# Designing a minibinder against ABHD11

The target is sn-1-specific diacylglycerol lipase ABHD11 from Trichonephila inaurata madagascariensis.

Target sequence: MIILWIANISFSQLFFAPMKLAYKVFEPVNGSNTRLSPLIFLHGIALSKEYWGNIPQIIANNTGRKAYVPDTRNHGESFWSEEFNDQLLMEDLFCFMDDIKAPKAVLIGHSMGGFIACKATLTAVRNS

Starting binder: MYIVFYPTPNGSPALIVYEDDDDDELTEEEVLLIAAAISALEALRESGDDDDDDEDEYILDDIDSVLN

Folding the sequences together gives this model.
Amino acid sequence: MIILWIANISFSQLFFAPMKLAYKVFEPVNGSNTRLSPLIFLHGIALSKEYWGNIPQIIANNTGRKAYVPDTRNHGESFWSEEFNDQLLMEDLFCFMDDIKAPKAVLIGHSMGGFIACKATLTAVRNS
Amino acid sequence: MYIVFYPTPNGSPALIVYEDDDDDELTEEEVLLIAAAISALEALRESGDDDDDDEDEYILDDIDSVLN
């Protein structure tokens, strides 16, 4: 459905295939509940997935949810691109969610990461 | 879809994005835990000049203190 919707827009030449983000995964020590949406931690500007330290593991353990901690474009171990804006950051997040097979997620963002999470949420609500 | 909760150094509210679905909803305790953990992390990053660096285990201890 979503892919078909994008293909109908005709501006597809402006959308490059999103590159994959580097990320860490934290499994709850007692196993993840696969019925629960995962956690996704989004770092702020000029930071990386390492900003979070052990927090994702703690939260994963206490919620039973798998935690994903990506580097956004131009940060950490993820790809670099001259194009850098909020739309692209949101699209990277949606693509990341598809890659990990998470149609829903708990988004936990710091600074820039919080803005990405808000934009993604409002966009998803509008399209639902 | 979930509400994102993120703290800032100035104490601005963090946003936790969640969907209102009984089976997949964060509990009130889980929301408070996330908020406390992020607030503690922000505090540690702000005060990094007063001791040695990169202490993940200290973050765990701080969170336990807040919750207990």
């Amino acid at each position: 459905m979503i892919i078909l919707w994008i293909a109908n827009i005709s501006f597809s030449q402006l959308f490059f295939a999103p590159m994959k983000l580097a990320y860490k995964v934290f499994e709850p020590v007692n196993g993840s509940n696969t019925r629960l949406s995962p956690l996704i931690f989004l770092h702020g500007i000029a930071l990386s997935k390492e900003y979070w330290g052990n927090i994702p593991q703690i939260i994963a353990n206490n919620t039973g949810r798998k935690a994903y901690v990506p580097d956004t474009r131009n940060h950490g171990e993820s790809f670099w691109s001259e194009e850098f804006n909020d739309q692209l950051l949101m699209e990277d997040l949606f693509c990341f969610m598809d890659d990990i097979k998470a149609p829903k997620a708990v988004l936990i963002g710091h600074s820039m990461g919080g803005f990405i999470a808000c934009k993604a949420t409002l966009t998803a609500v509008r399209n639902s | 879809m979930y509400i994102v909760f993120y703290p800032t150094p100035n104490g601005s509210p963090a946003l936790i994005v969640y969907e209102d679905d009984d089976d997949d909803e964060l509990t009130e305790e889980e929301v408070l835990l996330i908020a406390a953990a992020i607030s503690a992390l922000e505090a540690l990053r702000e005060s990094g000049d007063d001791d040695d660096d990169d202490e993940d285990e200290y973050i765990l201890d701080d969170i336990d203190s807040v919750l207990n």

Every structure and outcome here is a computed prediction, with no binding measurement behind it.

## Trial 1

Q: In the binder's first helix, E30 rests against target T63 and A37 against target I55. What does E30F+A37V do?

A: It is far inferior by the score, so the starting design remains the reference, the best design so far. The variant cannot be placed reliably. The larger side chains may crowd the target's helix, but neither can be blamed individually.

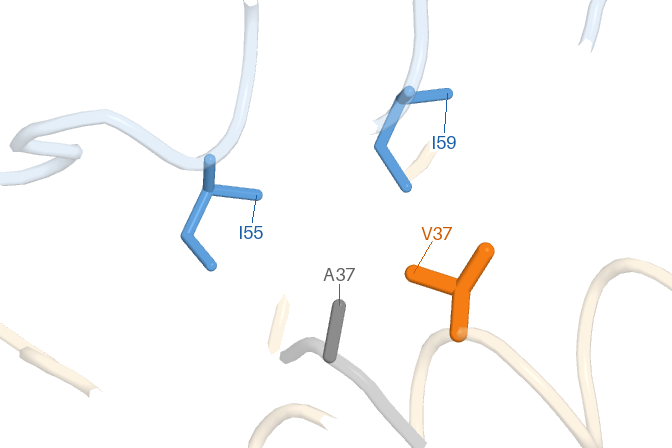
A37V laid onto the reference pose near target I55 and I59, with the old side chain gray, the new one orange and target residues blue. Throughout, dashed lines are the polar contacts of just the one model drawn; the text counts only contacts that most of the models share.

## Trial 2

Q: On the binder's first strand, V4 contacts target I108 and A117, while P7 grazes target H110. How does V4I+P7G fare?

A: Predicted binding is about the same, and the reference stays. I4 forms backbone hydrogen bonds with target L107 and G109, and G7 brushes target S111. Strand pairing may simply compensate for the earlier packing.

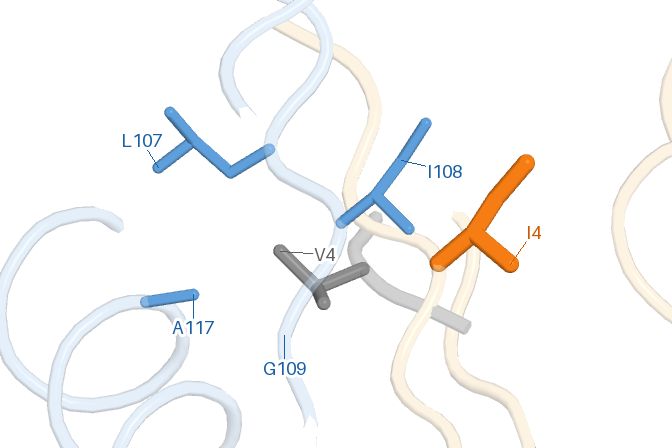
V4I with target L107, I108, G109 and A117.

## Trial 3

Q: I63, in the binder's second helix, only skims target I55 and I58. What follows from I63L?

A: The variant is level with the reference and is not kept. The binder repositions, L63 finds no lasting partner, and binder E42 loses its hydrogen bond to target H110. Position 63 appears to contribute little.

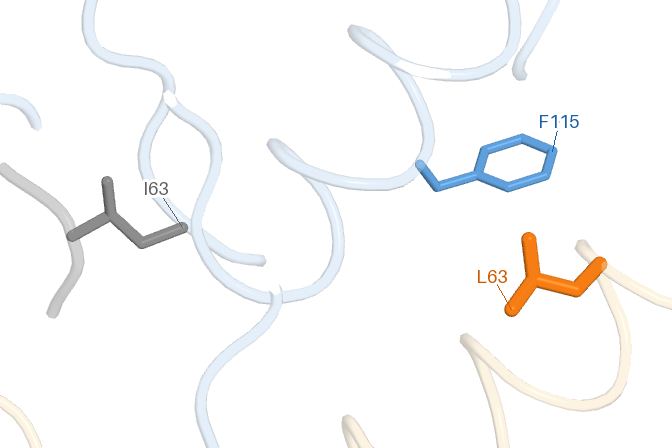
I63L near target F115, with the old binder laid onto the new pose.

## Trial 4

Q: Binder E30 lies against target T63. What happens with E30S alone?

A: It is predicted to diminish binding sharply and is dropped. No dependable pose emerges to explain why. Glutamate's reach or charge may help seat the first helix, and neither serine nor the earlier phenylalanine offers that combination.

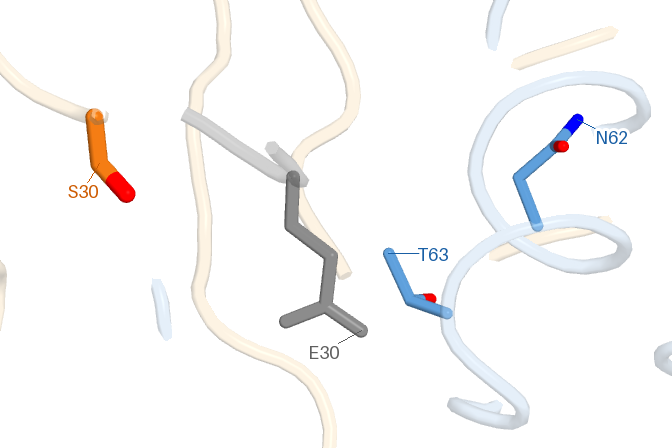
E30S laid onto the reference pose beside target N62 and T63.

## Trial 5

Q: V17, on the binder's second strand, has no consistent target partner, and I63 skims target I55 and I58. What does V17I+I63Y change?

A: By the score, very little, so the reference stands. In an altered pose, I17 meets target I6 and T121, while Y63 meets target I45. New hydrophobic contacts need not add up to a gain when the whole binder moves.

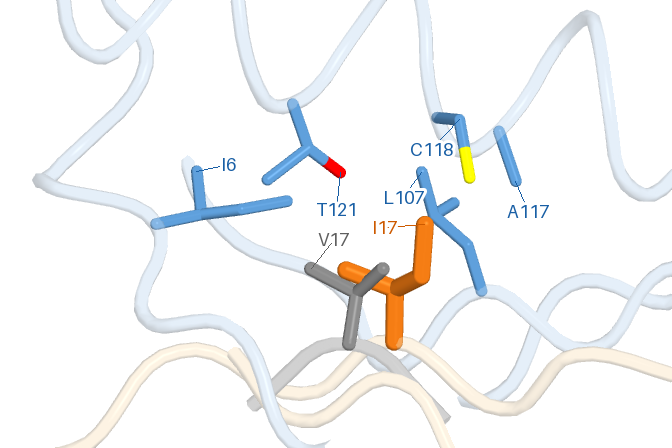
V17I with target I6, L107, A117, C118 and T121.

## Trial 6

Q: The binder's terminal M1 leans on target T121. What is the effect of M1P?

A: It gives a comparable predicted binder and is not adopted. P1 makes no persistent target contact, suggesting that the methionine's contact is dispensable.

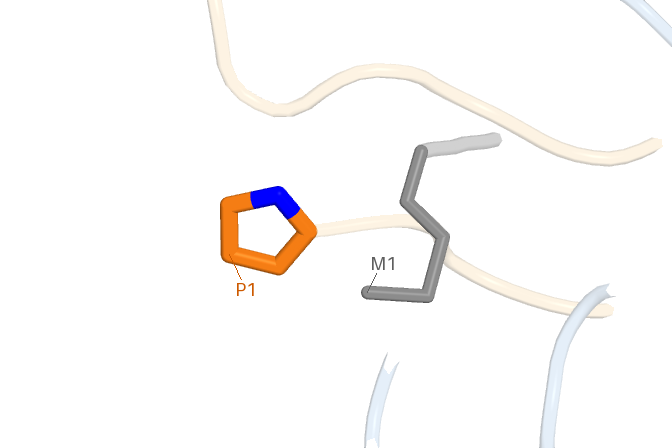
M1P, with the old binder laid onto the new pose.

## Trial 7

Q: Binder loop residue D24 touches target L36, hydrogen-bonds to target S37, and holds target R65 through a salt bridge and a backbone hydrogen bond. What does D24R do?

A: The result is a far poorer predicted binder, and the reference is unchanged. There is no trustworthy pose, but reversing the charge probably replaces attraction to target R65 with repulsion.

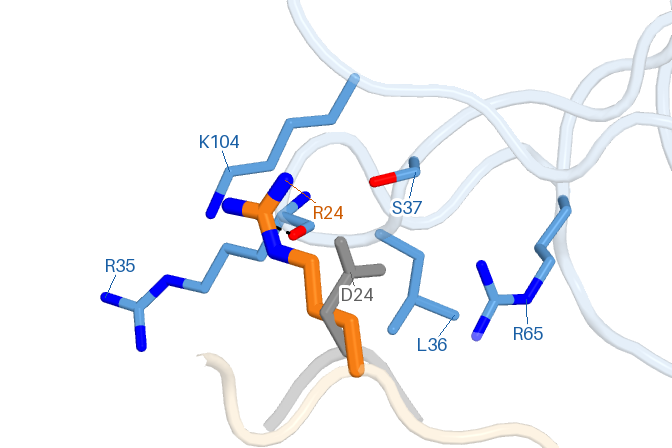
D24R with target R35, L36, S37, R65 and K104.

## Trial 8

Q: Binder M1 contacts target T121, and binder V4 contacts target I108 and A117. How does M1P+V4H compare?

A: The modelled interface improves, and this becomes the reference. The binder settles differently, with P1 against target T121 and V125 and H4 lacking a regular partner. Binder L60 gains target N54, while binder E42 loses its hydrogen bond to target H110. Since M1P alone is neutral, V4H seems to matter, by itself or together with proline, perhaps because a more polar residue favors the new arrangement.

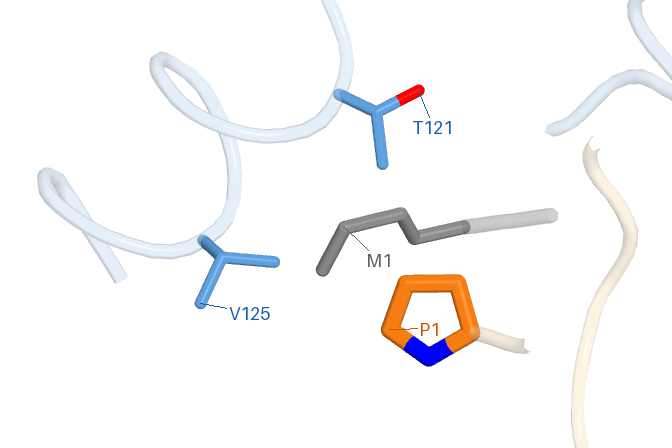
M1P near target T121 and V125, with the old binder laid onto the new pose.

## Trial 9

Q: Along the binder's first helix, E30 meets target T63, and L33 meets target I59 and N62. What comes of E30L+L33Y?

A: The pair is inferior by the score and is discarded. L30 only grazes target I59 and T63, and Y33 holds no stable contact. Gains elsewhere, including a salt bridge from binder D21 to target K104, accompany lost packing at target S37 and R65. The helix may fit less closely, though either substitution could be responsible.

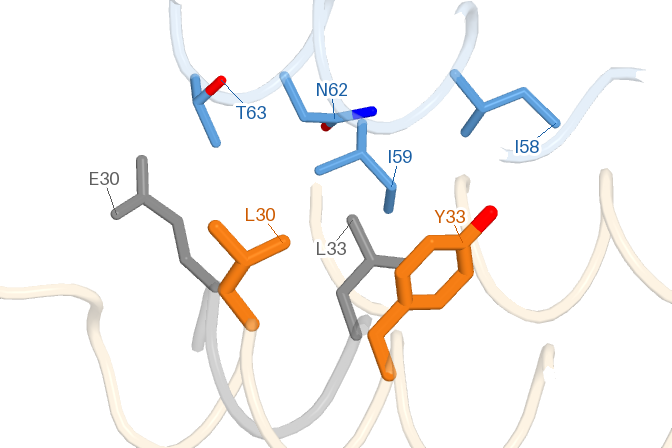
E30L+L33Y with target I58, I59, N62 and T63.

## Trial 10

Q: In the binder, D23 brushes target L36, D24 bonds to target S37 and R65, and I63 now has no regular partner. What does D23E+D24F+I63T do?

A: The modelled interface deteriorates, so the reference stays. The binder moves, and none of the new residues engages the target consistently, although binder A14 gains backbone pairing with target G109. Phenylalanine cannot reproduce aspartate's polar bonds, a plausible cause given D24R, but it is not tested alone.

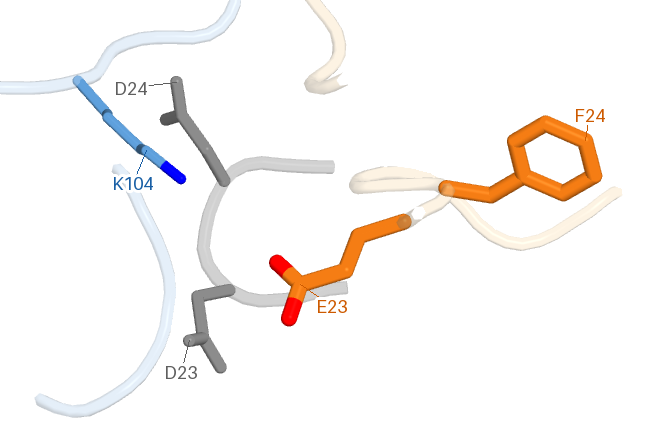
D23E+D24F near target K104, with the old binder laid onto the new pose.

## Trial 11

Q: E42, in the binder's first helix, now makes only glancing contact with target Y51 and H110. How does E42V fare?

A: It is predicted to boost binding greatly and becomes the reference. V42 sits against target H110, and binder S12 gains a hydrogen bond to that histidine. A compact nonpolar side chain probably suits this spot better than a carboxylate that no longer has a bonding partner.

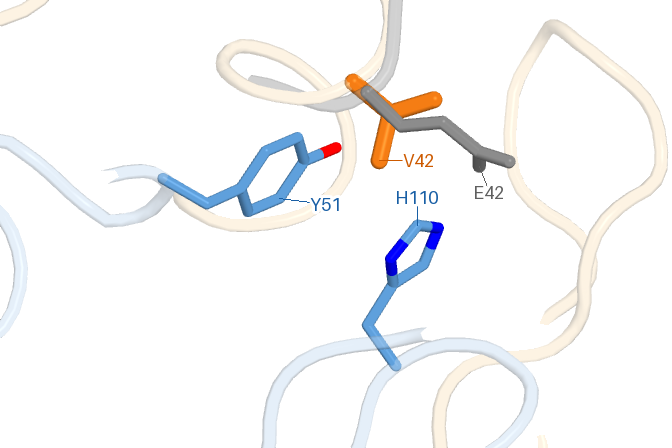
E42V with target Y51 and H110.

## Trial 12

Q: A14, on the binder's second strand, lightly touches target G109 and H110. What happens with A14L?

A: This is a better predicted binder and is carried forward. L14 itself only skims target I108 and G109. Binder I38 trades target I108 for W52, and binder L33 loses target I59. The benefit may come from repacking of the binder's helix, since leucine's own contacts hardly explain it.

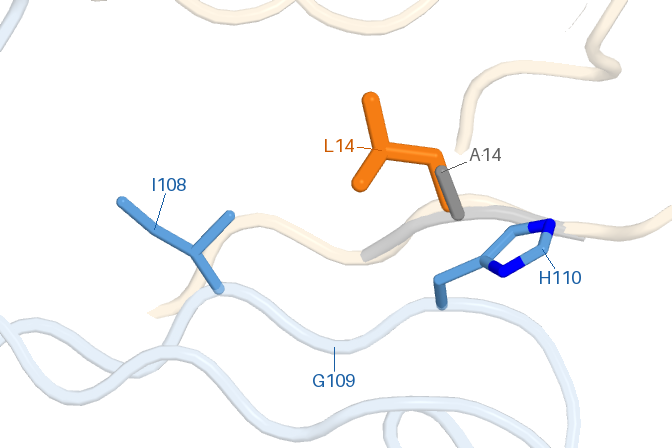
A14L with target I108, G109 and H110.

## Trial 13

Q: S12, on the same binder strand, hydrogen-bonds to target H110. What does S12N do?

A: The modelled interface deteriorates severely, and serine stays. N12 lies against target S111 without a hydrogen bond to the target. Leaving a polar group unsatisfied may be costly, though the contacts do not fully explain so large a drop.

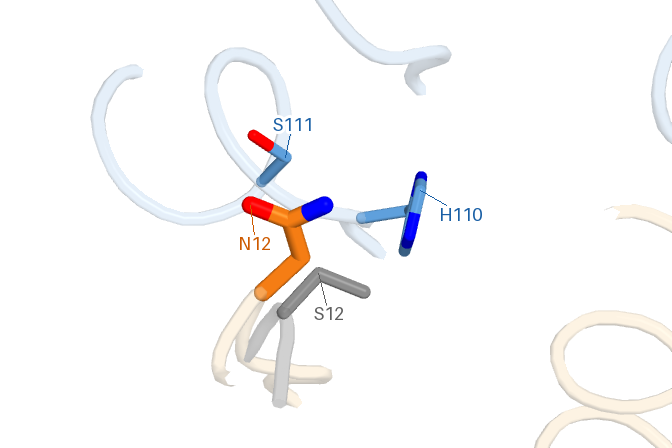
S12N with target H110 and S111.

## Trial 14

Q: Binder L15 pairs with the backbone of target G109 and contacts target G114 and C118. In the binder's first helix, A37 touches target I55, and R45 rests on target Y51 and hydrogen-bonds to its backbone. How does L15N+A37S+R45Y compare?

A: It is a poorer predicted binder and is set aside. N15 and S37 keep the old contacts, while Y45 retains the packing but loses the hydrogen bond. That loss could be responsible, as could placing polar groups against nonpolar surfaces.

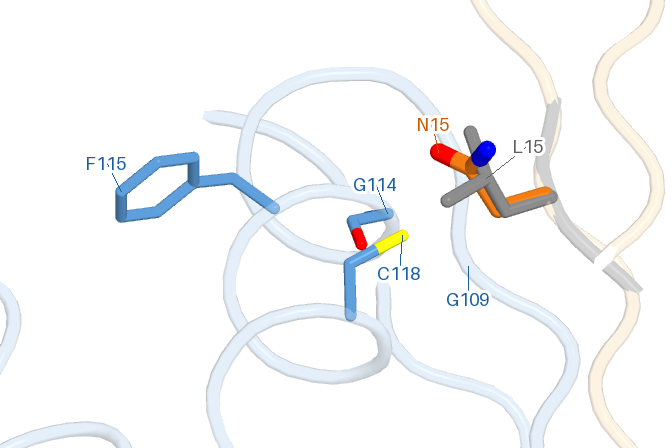
L15N with target G109, G114, F115 and C118.

## Trial 15

Q: On the binder's second strand, S12 bonds to target H110. L15 and V17 pair with the backbones of target G109 and L107 and between them touch target G114, C118 and T121. What follows from S12E+L15V+V17I?

A: The combination is superior by the score and becomes the reference. E12 contacts target H110 and hydrogen-bonds to target S111, V15 preserves leucine's contacts, and I17 adds target A117 and C118. Binder F5 gains target C118 and binder T8 bonds to target H110, while binder P13 loses packing against target S111. Fuller packing and new hydrogen bonds may both help. V17I appeared in a neutral pair earlier, and no single substitution can claim the gain.

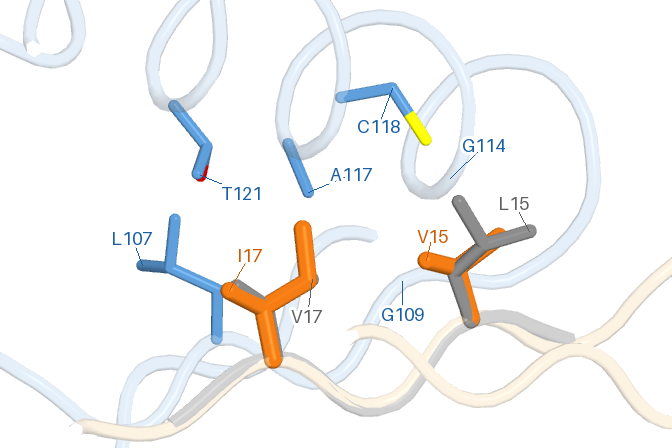
L15V+V17I with target L107, G109, G114, A117, C118 and T121.

## Trial 16

Q: Binder loop residue E25 just reaches target R65. What is the effect of E25A?

A: Predicted binding holds steady, and the substitution is not kept. The A25 backbone hydrogen-bonds to target R65, but binder D21 and D24 lose their salt bridges to target K104. These changes may cancel.

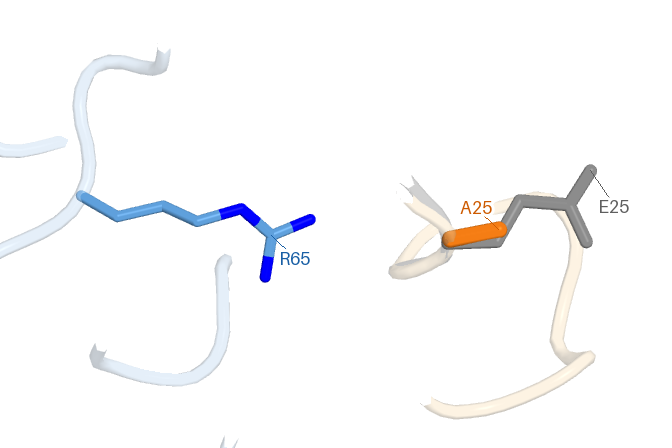
E25A with target R65.

## Trial 17

Q: L33, in the binder's first helix, rests against target N62. What does L33M do?

A: The two designs are about equal by the score, so leucine remains. M33 keeps the same partner, while binder I38 gains target I59 and binder D64 gains target I58. Methionine appears to be an adequate nonpolar replacement of similar size.

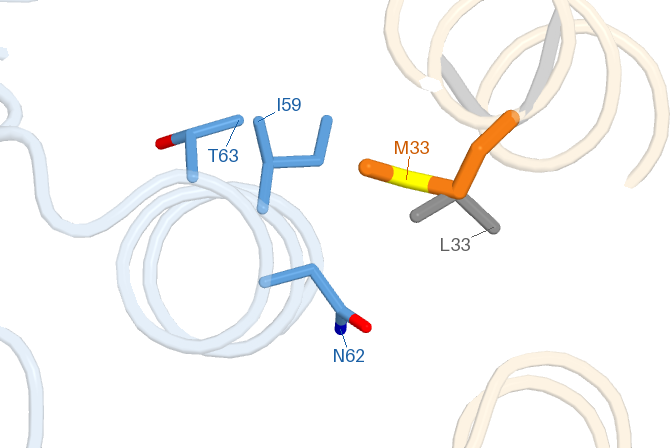
L33M with target I59, N62 and T63.

## Trial 18

Q: Binder F5 contacts target C118, binder A37 contacts target I55, and binder L41 nestles among target Y51, W52 and I55. How does F5Y+A37Y+L41E fare?

A: It is predicted to diminish binding and is not adopted. Y5 loses its contact, Y37 reaches target I55 and I58, and E41 keeps only target I55. Binder T8 and N10 also lose their hydrogen bonds to target H110. A charge in the aromatic patch is a likely liability, although the added bulk at positions 5 and 37 may contribute.

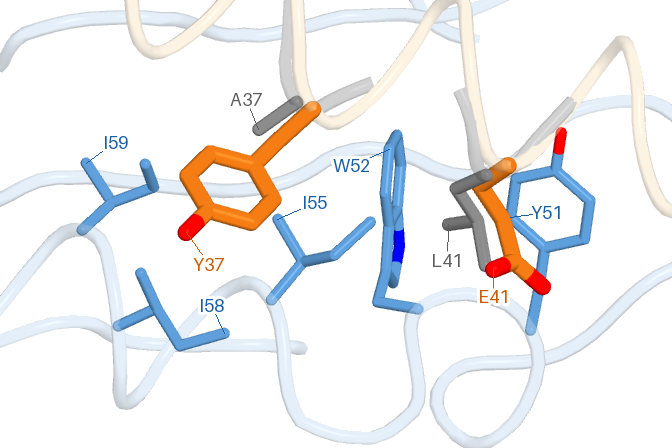
A37Y+L41E with target Y51, W52, I55, I58 and I59.

## The final design

The best design is the reference from trial 15, carrying M1P+V4H+S12E+A14L+L15V+V17I+E42V. It is a far better predicted binder than the start, and its interface is modelled with confidence.

Final binder: PYIHFYPTPNGEPLVIIYEDDDDDELTEEEVLLIAAAISALVALRESGDDDDDDEDEYILDDIDSVLN

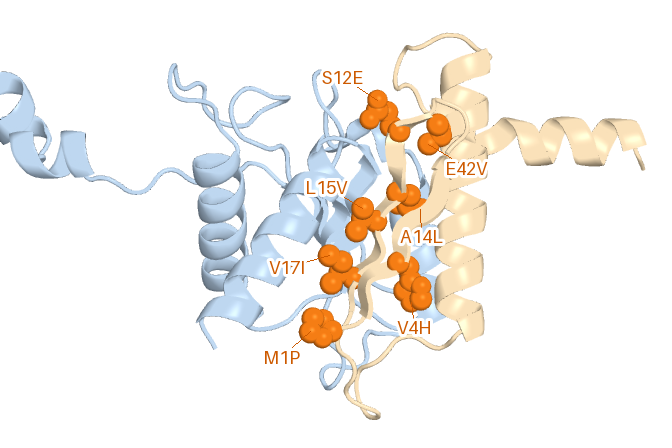
The final complex, with the target pale blue, the binder pale orange and side chains that differ from the start as orange spheres.

## What this target wants

The predictions favor a binder strand whose backbone pairs with target L107, G109 and S111, here through I17, V15 and P13. Nonpolar side chains at binder positions 15 and 17 cover the target helix from G114 to T121, flanked by binder F5 and P1. Leucine is preferred to alanine at binder position 14. Around target H110, the favored arrangement combines a compact hydrophobic V42 with hydrogen bonds from binder T8 and N10, while binder E12 bonds to neighboring target S111.

The binder's first helix presents nonpolar I34, A37, I38 and L41 to target Y51, W52, I55 and I59. At its ends, the favored designs keep E30 against target T63 and R45 bonded to the backbone of target Y51. In the binder's loop, acidic D21 and D24 complement target K104, with D24 also securing target S37 and R65.

The predictions argue against replacing binder D24 or E30 and against asparagine at position 12. Polar or charged replacements at binder positions 15, 37 and 41 also look unfavorable, though that evidence comes only from combined substitutions.